# Engineering a nanobody against human FDXACB1

The target is a sequence from human ferredoxin-fold anticodon-binding domain-containing protein 1 (FDXACB1): LYPPCYVHDVSFWIDQKKGFDELEFHTVARAVSQDTIISIQFLSRFQHPKTQQVSLCYRLTYQTCDKALTQQQVASMQSQFRKEIQQHLYVIPR

The starting binder is a 129-residue nanobody: QVQLQESGGGLVQPGGSLRLSCAASGFTFSSYAMYWVRQAPEKGLEWVSTISSSGSTIYYKDSVKGRFTVSRDNAKNTLYLQMNSLKPEDAAQYYCARDTYVYIVEGSVRTATWTFQYRGQGTQVTVSS

Structure prediction before any mutation:
Amino acid sequence: LYPPCYVHDVSFWIDQKKGFDELEFHTVARAVSQDTIISIQFLSRFQHPKTQQVSLCYRLTYQTCDKALTQQQVASMQSQFRKEIQQHLYVIPR
Amino acid sequence: QVQLQESGGGLVQPGGSLRLSCAASGFTFSSYAMYWVRQAPEKGLEWVSTISSSGSTIYYKDSVKGRFTVSRDNAKNTLYLQMNSLKPEDAAQYYCARDTYVYIVEGSVRTATWTFQYRGQGTQVTVSS
């Protein structure tokens, strides 16, 4: 039997002047989750027709093969990840 | 071809310090985030630290935070790890690594999966009284 996996989405408005650094996004995800995020899926890009603001949405899958993650641990990692991308990638959570 | 060469390991007493270096060649070093990972006997690879390509974003594993400092010199193509207040649990083979990930595409959805396929042969850190 495989360990349970947990899936969480994150969406955010990006700073178009600074751009969005997807490599840095993956780096932050690995660091905050202590390497328990096993996949990151790009889901959508939305550009607001009047303001031209751009939001991105990603799906994160958490799982380990050698120890059980709890829903509480994953929720904590997801919460910290949202804070870290705000600080380092200059995004505004949705 | 990507080459990474770690150095600076050795034997140190608990509480001591070591500075590891990683010389990089065969790629544009300043364009890549770099990682320190370690492997103790009978354990898998353990992430230790990440530094962004410019050096402006730095992350540490919680157990080394405050004791280890990662840095890079992009002009010299060199990555460093200053390890202070070393503990027996820090004893391991240390590798510098260039992260890479692979996109798997299924229809309109793409998925990125990590790999640490580019790493050197490592340098041994031993902590004993």
């Amino acid at each position: 039997l495989y360990p349970p996996c947990y899936v969480h989405d994150v969406s955010f408005w990006i700073d178009q002047k600074k751009g969005f650094d997807e490599l840095e996004f993956h780096t932050v995800a690995r660091a905050v989750s202590q390497d328990t995020i096993i996949s990151i899926q790009f889901l959508s890009r939305f550009q607001h027709p009047k303001t031209q603001q751009v939001s991105l949405c990603y799906r994160l899958t958490y799982q380990t093969c050698d120890k059980a993650l709890t829903q509480q641990q994953v929720a904590s990692m997801q919460s910290q990840f949202r804070k870290e991308i705000q600080q380092h990638l200059y995004v505004i959570p949705r | 071809q990507v080459q990474l060469q770690e150095s600076g390991g050795g034997l140190v007493q608990p509480g001591g310090s070591l500075r590891l270096s990683c010389a990089a060649s065969g790629f544009t070093f300043s364009s890549y985030a770099m990682y320190w990972v370690r492997q103790a006997p009978e354990k898998g690879l353990e992430w230790v630290s990440t530094i962004s390509s410019s050096g402006s974003t730095i992350y540490y594993k919680d157990s080394v935070k405050g004791r280890f400092t990662v840095s890079r010199d992009n002009a010299k193509n060199t990555l460093y790890l200053q390890m202070n207040s070393l503990k027996p649990e820090d004893a391991a083979q240390y590798y510098c690594a260039r992260d890479t990930y692979v996109y798997i595409v299924e229809g309109s959805v793409r998925t990125a999966t990590w790999t640490f396929q580019y790493r050197g042969q490592g340098t041994q850190v031993t902590v004993s009284s």

The site includes a helix spanning target E22 to V32, flanked by acidic loop residues D21 and D35. Nearby lie a strand, I38 to L43, and helical residues E84 and H88. Numbering is sequential along each chain and follows no antibody scheme.

Every structure and effect described here comes from computation rather than measurement. Each variant carries edits to the incumbent, the best binder so far, and is compared with it.

## V102T, I104T and A112S

These edits place hydroxyl groups in CDR3, the binder's third recognition loop. The starting design has no reliable placement on the target, so the old residues have no assignable contacts.

The edits appear to leave predicted binding equally poor. The variant also lacks a dependable pose, and the starting design remains the incumbent.

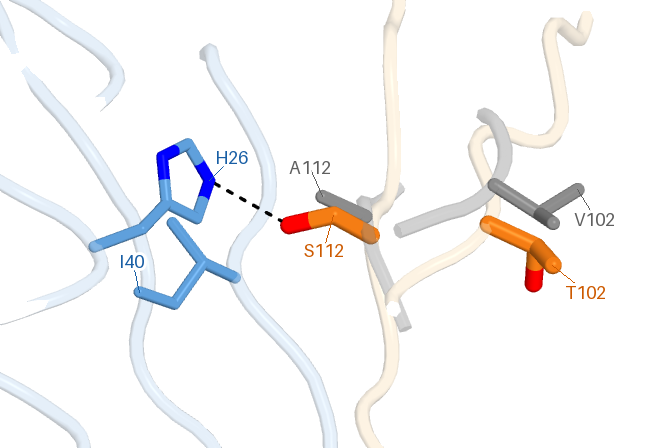
Binder edits A112S and V102T are shown with target H26 and I40, with old side chains gray, new ones orange and target residues blue. Only one of the repeated predictions is pictured each time, with dashes for its possible hydrogen bonds; the text follows the consensus of the predictions, so the two can differ.

## S53Y, V102T, I104T and T115S

A CDR2 serine becomes tyrosine, alongside three CDR3 edits. Again, the old contacts are unknown.

The variant behaves as a greatly improved binder in the prediction, and all four edits carry forward. Y53 hydrogen-bonds to target D21 and lies against D21, L23 and E24, while the edited CDR3 residues make no lasting contact. Tyrosine's reach toward the start of the helix is a plausible explanation, although the edit is not isolated.

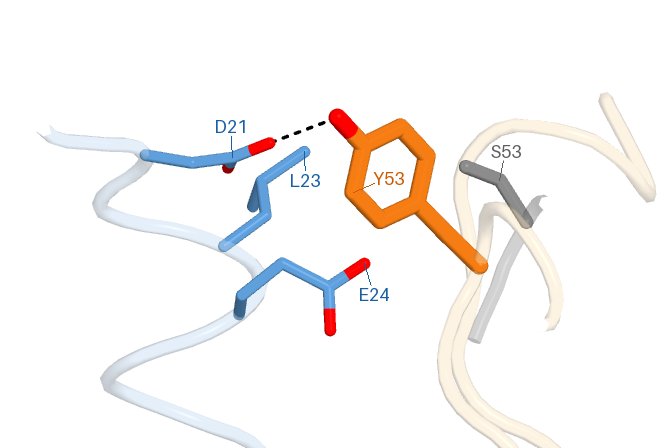
Binder edit S53Y is shown with target D21, L23 and E24.

## S52N, T57I and K61A

In CDR2, S52 and T57 both hydrogen-bond to target E24, and they rest against target T27 and H88, respectively. Framework K61 has no consistent partner.

Introduced into the incumbent, the edits produce a predicted loss in binding and are dropped. N52 preserves serine's contacts. I57 touches target E24, V28 and H88 but has no hydroxyl to bond with E24. Binder S54 also loses its bond to E24, and Y53 loses some packing, so the cost may come from disturbing this arrangement of CDR2.

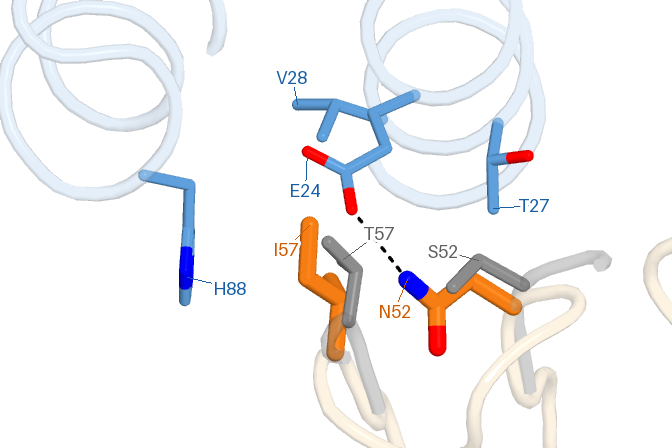
Binder edits T57I and S52N are shown with target E24, T27, V28 and H88.

## Y53S, V105Y and Q117D

Y53, which engages target D21, L23 and E24, reverts to serine. In CDR3, V105 has no regular contact and Q117 grazes target D35.

These edits appear to impair predicted binding severely, and the incumbent stands. None of the new residues holds a contact, and binder S52 and S54 lose interactions, although Y101 gains packing against target L23 and H26. Serine is probably too short to reach D21, but the other edits may share responsibility.

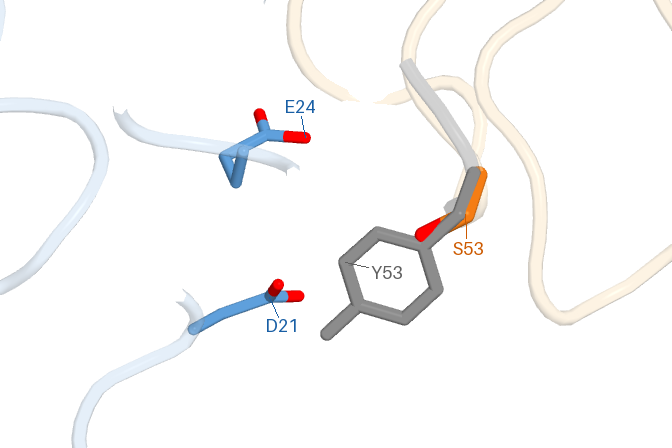
Binder edit Y53S is shown with target D21 and E24, with the old binder superimposed on the new pose.

## Y53R, K61A, T100I and F116Y

Of the outgoing residues, only Y53 consistently meets the target, at D21, L23 and E24. Framework K61 and CDR3 residues T100 and F116 do not.

The variant behaves as a slightly improved binder in the model and becomes the incumbent. R53 forms a salt bridge with target D21, and the added hydroxyl of Y116 allows hydrogen bonds to target R30 and D35. A61 brushes target Q34, while I100 finds no partner. Binder Y35 and W47 gain contacts with target R30 and A31, respectively, but S52 and S54 lose their bonds to target E24. This trade may explain the small margin.

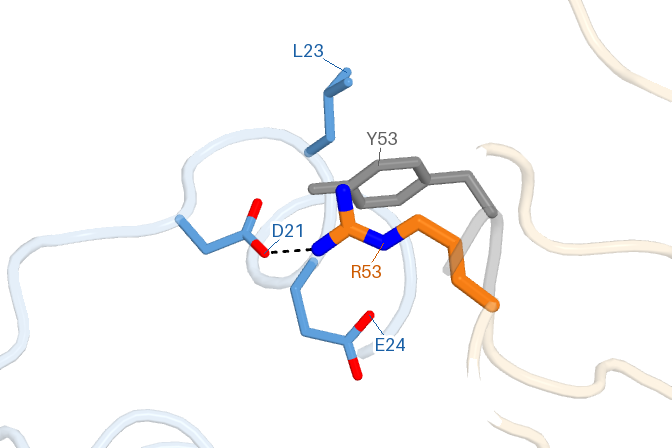
Binder edit Y53R is shown with target D21, L23 and E24.

## R53Y, Y59H and R110W

R53 pairs with target D21. Y59, in CDR2, covers target V28, A31 and V32 and hydrogen-bonds to E84. R110, in CDR3, forms a salt bridge with target E22 and meets F42 through packing and a backbone hydrogen bond.

Introduced into the incumbent, the edits produce a large loss in predicted binding and are discarded. No reliable pose remains. Because tyrosine at 53 was acceptable earlier, suspicion falls on the other two: histidine offers less surface than tyrosine, and tryptophan cannot replace arginine's charge.

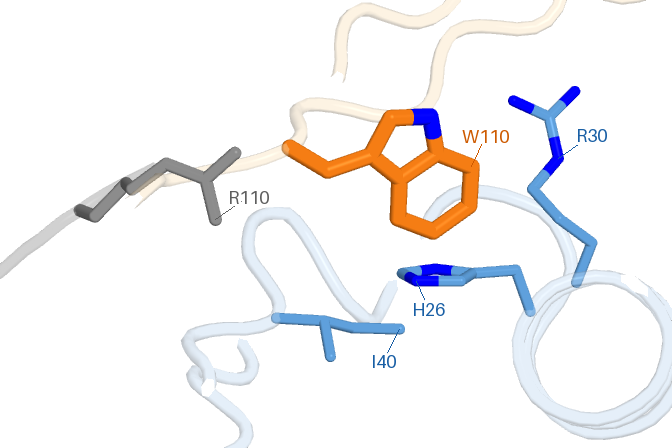
Binder edit R110W is shown with target H26, R30 and I40, with the old binder superimposed on the new pose.

## S52N, S54G, I58T and V105Y

S52 now only grazes target E24. S54 and I58 in CDR2, like V105 in CDR3, have no persistent contact.

The edits appear to have essentially no effect on predicted binding and are not kept. N52 still only grazes E24, and the other new residues remain unengaged, which probably explains the tie. Binder Y59 loses its packing against target E84 without evident cost.

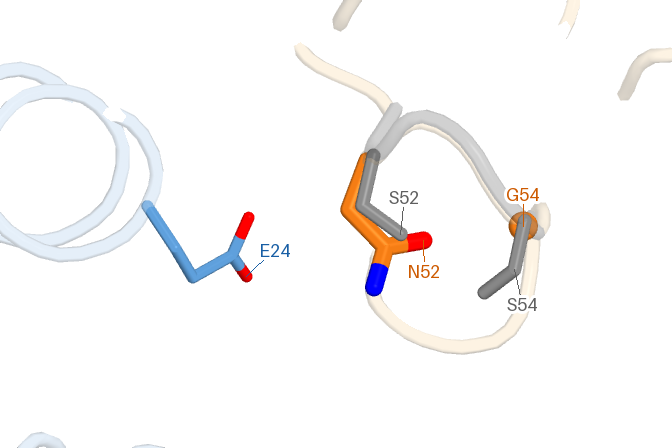
Binder edits S52N and S54G are shown with target E24.

## S52N, S54G and T57I

Within CDR2, S52 lightly touches target E24, S54 has no partner, and T57 rests against target H88.

The variant behaves in the model as a binder about equivalent to the incumbent, which stays. N52 hydrogen-bonds to target E24, R53 gains a salt bridge to it, and I57 contacts target V28 as well as H88. However, Y116 loses its bond to target R30. T57I may be easier to accommodate this time because T57 has no bond to E24 to surrender.

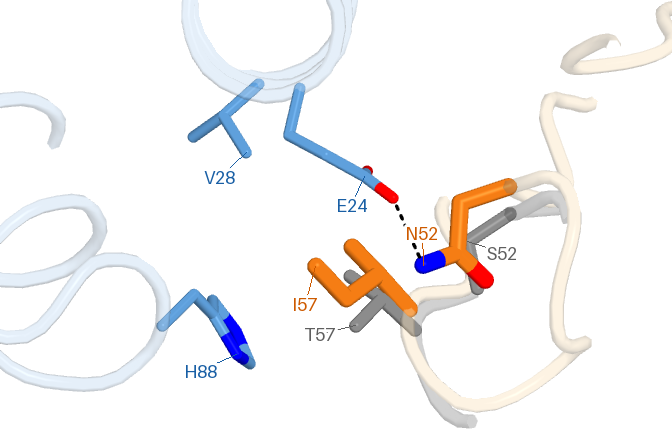
Binder edits T57I and S52N are shown with target E24, V28 and H88.

## A33T, S52N and V105Y

A33, in CDR1, just reaches target T27, as S52 does target E24. V105 makes no lasting contact.

Introduced into the incumbent, these edits produce a slight predicted gain in binding, and all three carry forward. T33 hydrogen-bonds to target T27, N52 bonds to and lies against target E24, and Y105 stays unengaged. Binder T57 and Y59 gain bonds to target E24 and H88, respectively, while Y116 loses its bond to target R30. Better polar pairing along the helix may supply the advantage, but no single edit can be credited.

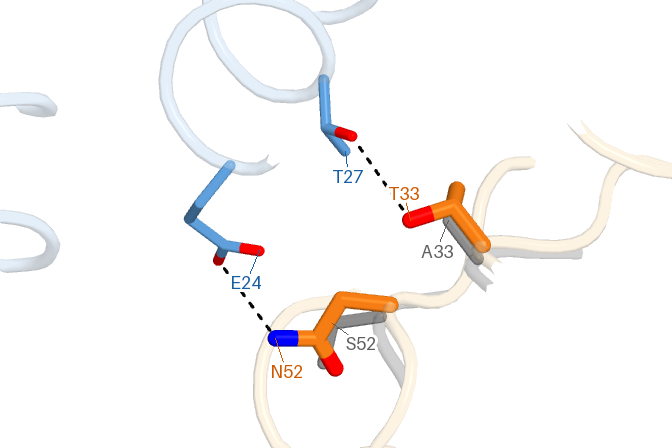
Binder edits S52N and A33T are shown with target E24 and T27.

## T33A, S54G and S115A

Each edit removes a hydroxyl. T33 bonds to target T27, whereas S54 and CDR3 residue S115 have no regular partners.

Together they appear to impair predicted binding and are dropped. A33 scarcely reaches T27. Binder N52 and T57 lose contacts with target E24, and Y59 with target V28, although Y116 regains its bond to target R30. The loss may reflect a general loosening along the helix.

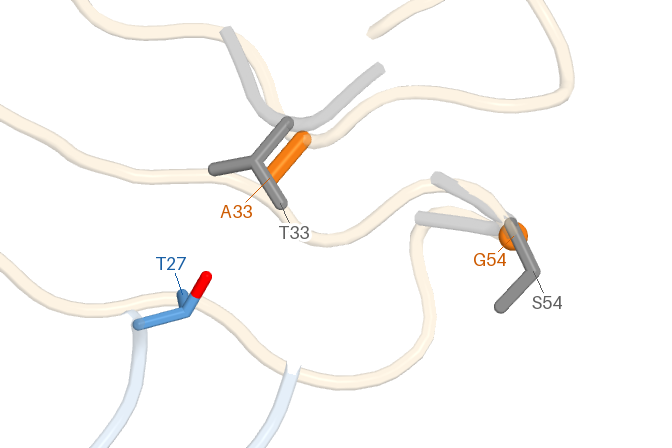
Binder edits T33A and S54G are shown with target T27.

## T33A and N52S

T33 and N52, which hydrogen-bond to target T27 and E24, return to their starting identities.

The variant is predicted to behave much like the incumbent, which is retained. Both bonds give way to glancing contacts, and binder T57 and Y59 lose their bonds to target E24 and H88. The contacts do not explain the tie, which cautions against treating any of these bonds as essential.

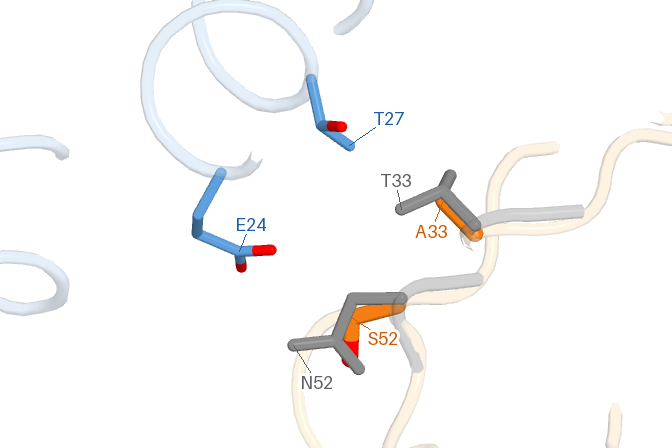
Binder edits N52S and T33A are shown with target E24 and T27.

## W114H

In CDR3, W114 spreads across target R30, I37, I38, S39 and I40.

Introduced into the incumbent, W114H produces a large predicted loss in binding and is rejected. Histidine touches and hydrogen-bonds to target R30 but gives up the whole stretch from I37 to I40. Binder Y35, N52 and T57 also lose contacts. Here the effect belongs to one edit, and the likely reason is that a smaller, more polar ring cannot cover the surface between helix and strand.

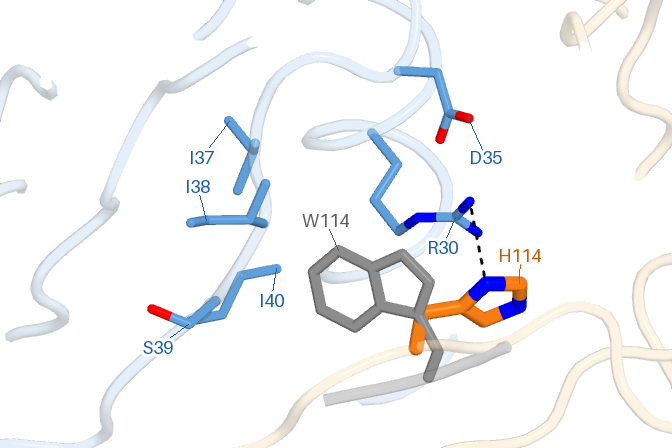
Binder edit W114H is shown with target R30, D35, I37, I38, S39 and I40.

## R53G and Y59M

R53 forms the salt bridge with target D21. Y59 lies over target V28, A31, V32 and E84 and hydrogen-bonds to E84 and H88.

The pair appears to impair modelled binding, so the incumbent stays. G53 loses the bridge. M59 keeps the nonpolar contacts and touches target H88, but makes neither hydrogen bond. Either loss of polar pairing could account for the decline.

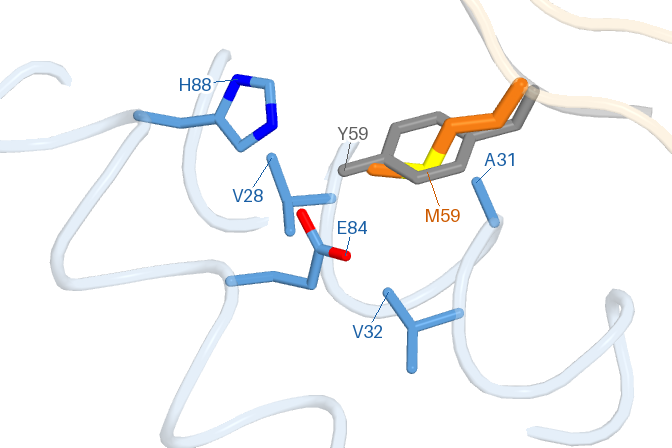
Binder edit Y59M is shown with target V28, A31, V32, E84 and H88.

## S54G

This edit removes the side chain of a CDR2 serine that has no sustained target contact.

Variant S54G behaves computationally as a binder about equal to the incumbent and is not adopted. Glycine is likewise unengaged, and binder N52 loses only its packing against target E24. The serine side chain therefore seems dispensable here.

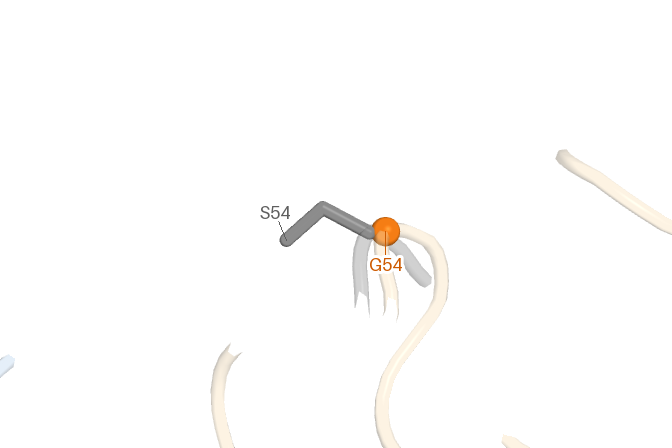
Binder edit S54G is shown, with no target residue close enough to draw.

## The final design and what the target favors

The best design overall is the incumbent established by A33T, S52N and V105Y: QVQLQESGGGLVQPGGSLRLSCAASGFTFSSYTMYWVRQAPEKGLEWVSTINRSGSTIYYADSVKGRFTVSRDNAKNTLYLQMNSLKPEDAAQYYCARDIYTYTYEGSVRTATWSYQYRGQGTQVTVSS

Relative to the start, it also carries S53R, K61A, T100I, V102T, I104T, T115S and F116Y. Its predicted binding is far better, and its interface is confidently modelled.

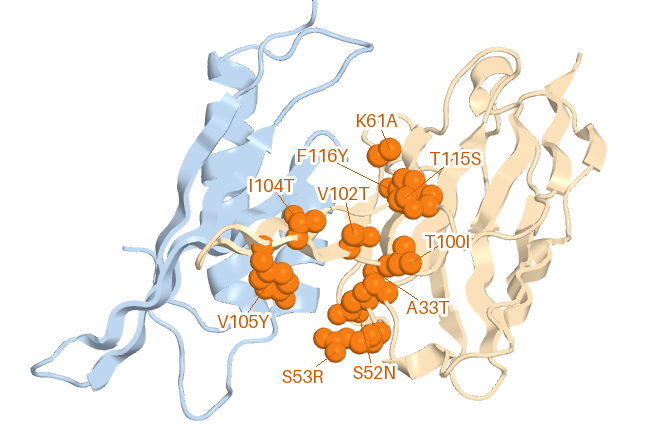
The final complex is shown with the target pale blue, the binder pale orange and side chains that differ from the start as orange spheres.

The predictions most clearly favor a large aromatic side chain at binder position 114, where tryptophan spans target R30 and I37 to I40. Nearby, binder R110 and A112 pair through their backbones with target F42 and I40. Complementary charges also feature: binder R53 meets target D21, R110 meets target E22, and the untested D99 meets target R30.

On the evidence of combined edits, the predictions favor a long hydrogen-bond donor at 53, either arginine or tyrosine. They also favor tyrosine at 59, where it combines nonpolar packing with bonds to target E84 and H88, and possibly at 116, facing target D35. Small polar residues at 33, 52 and 57 offer modest refinements at most.

The changes to avoid are histidine at 114 and, less certainly, shortening residue 53, replacing Y59 or removing the charge at 110.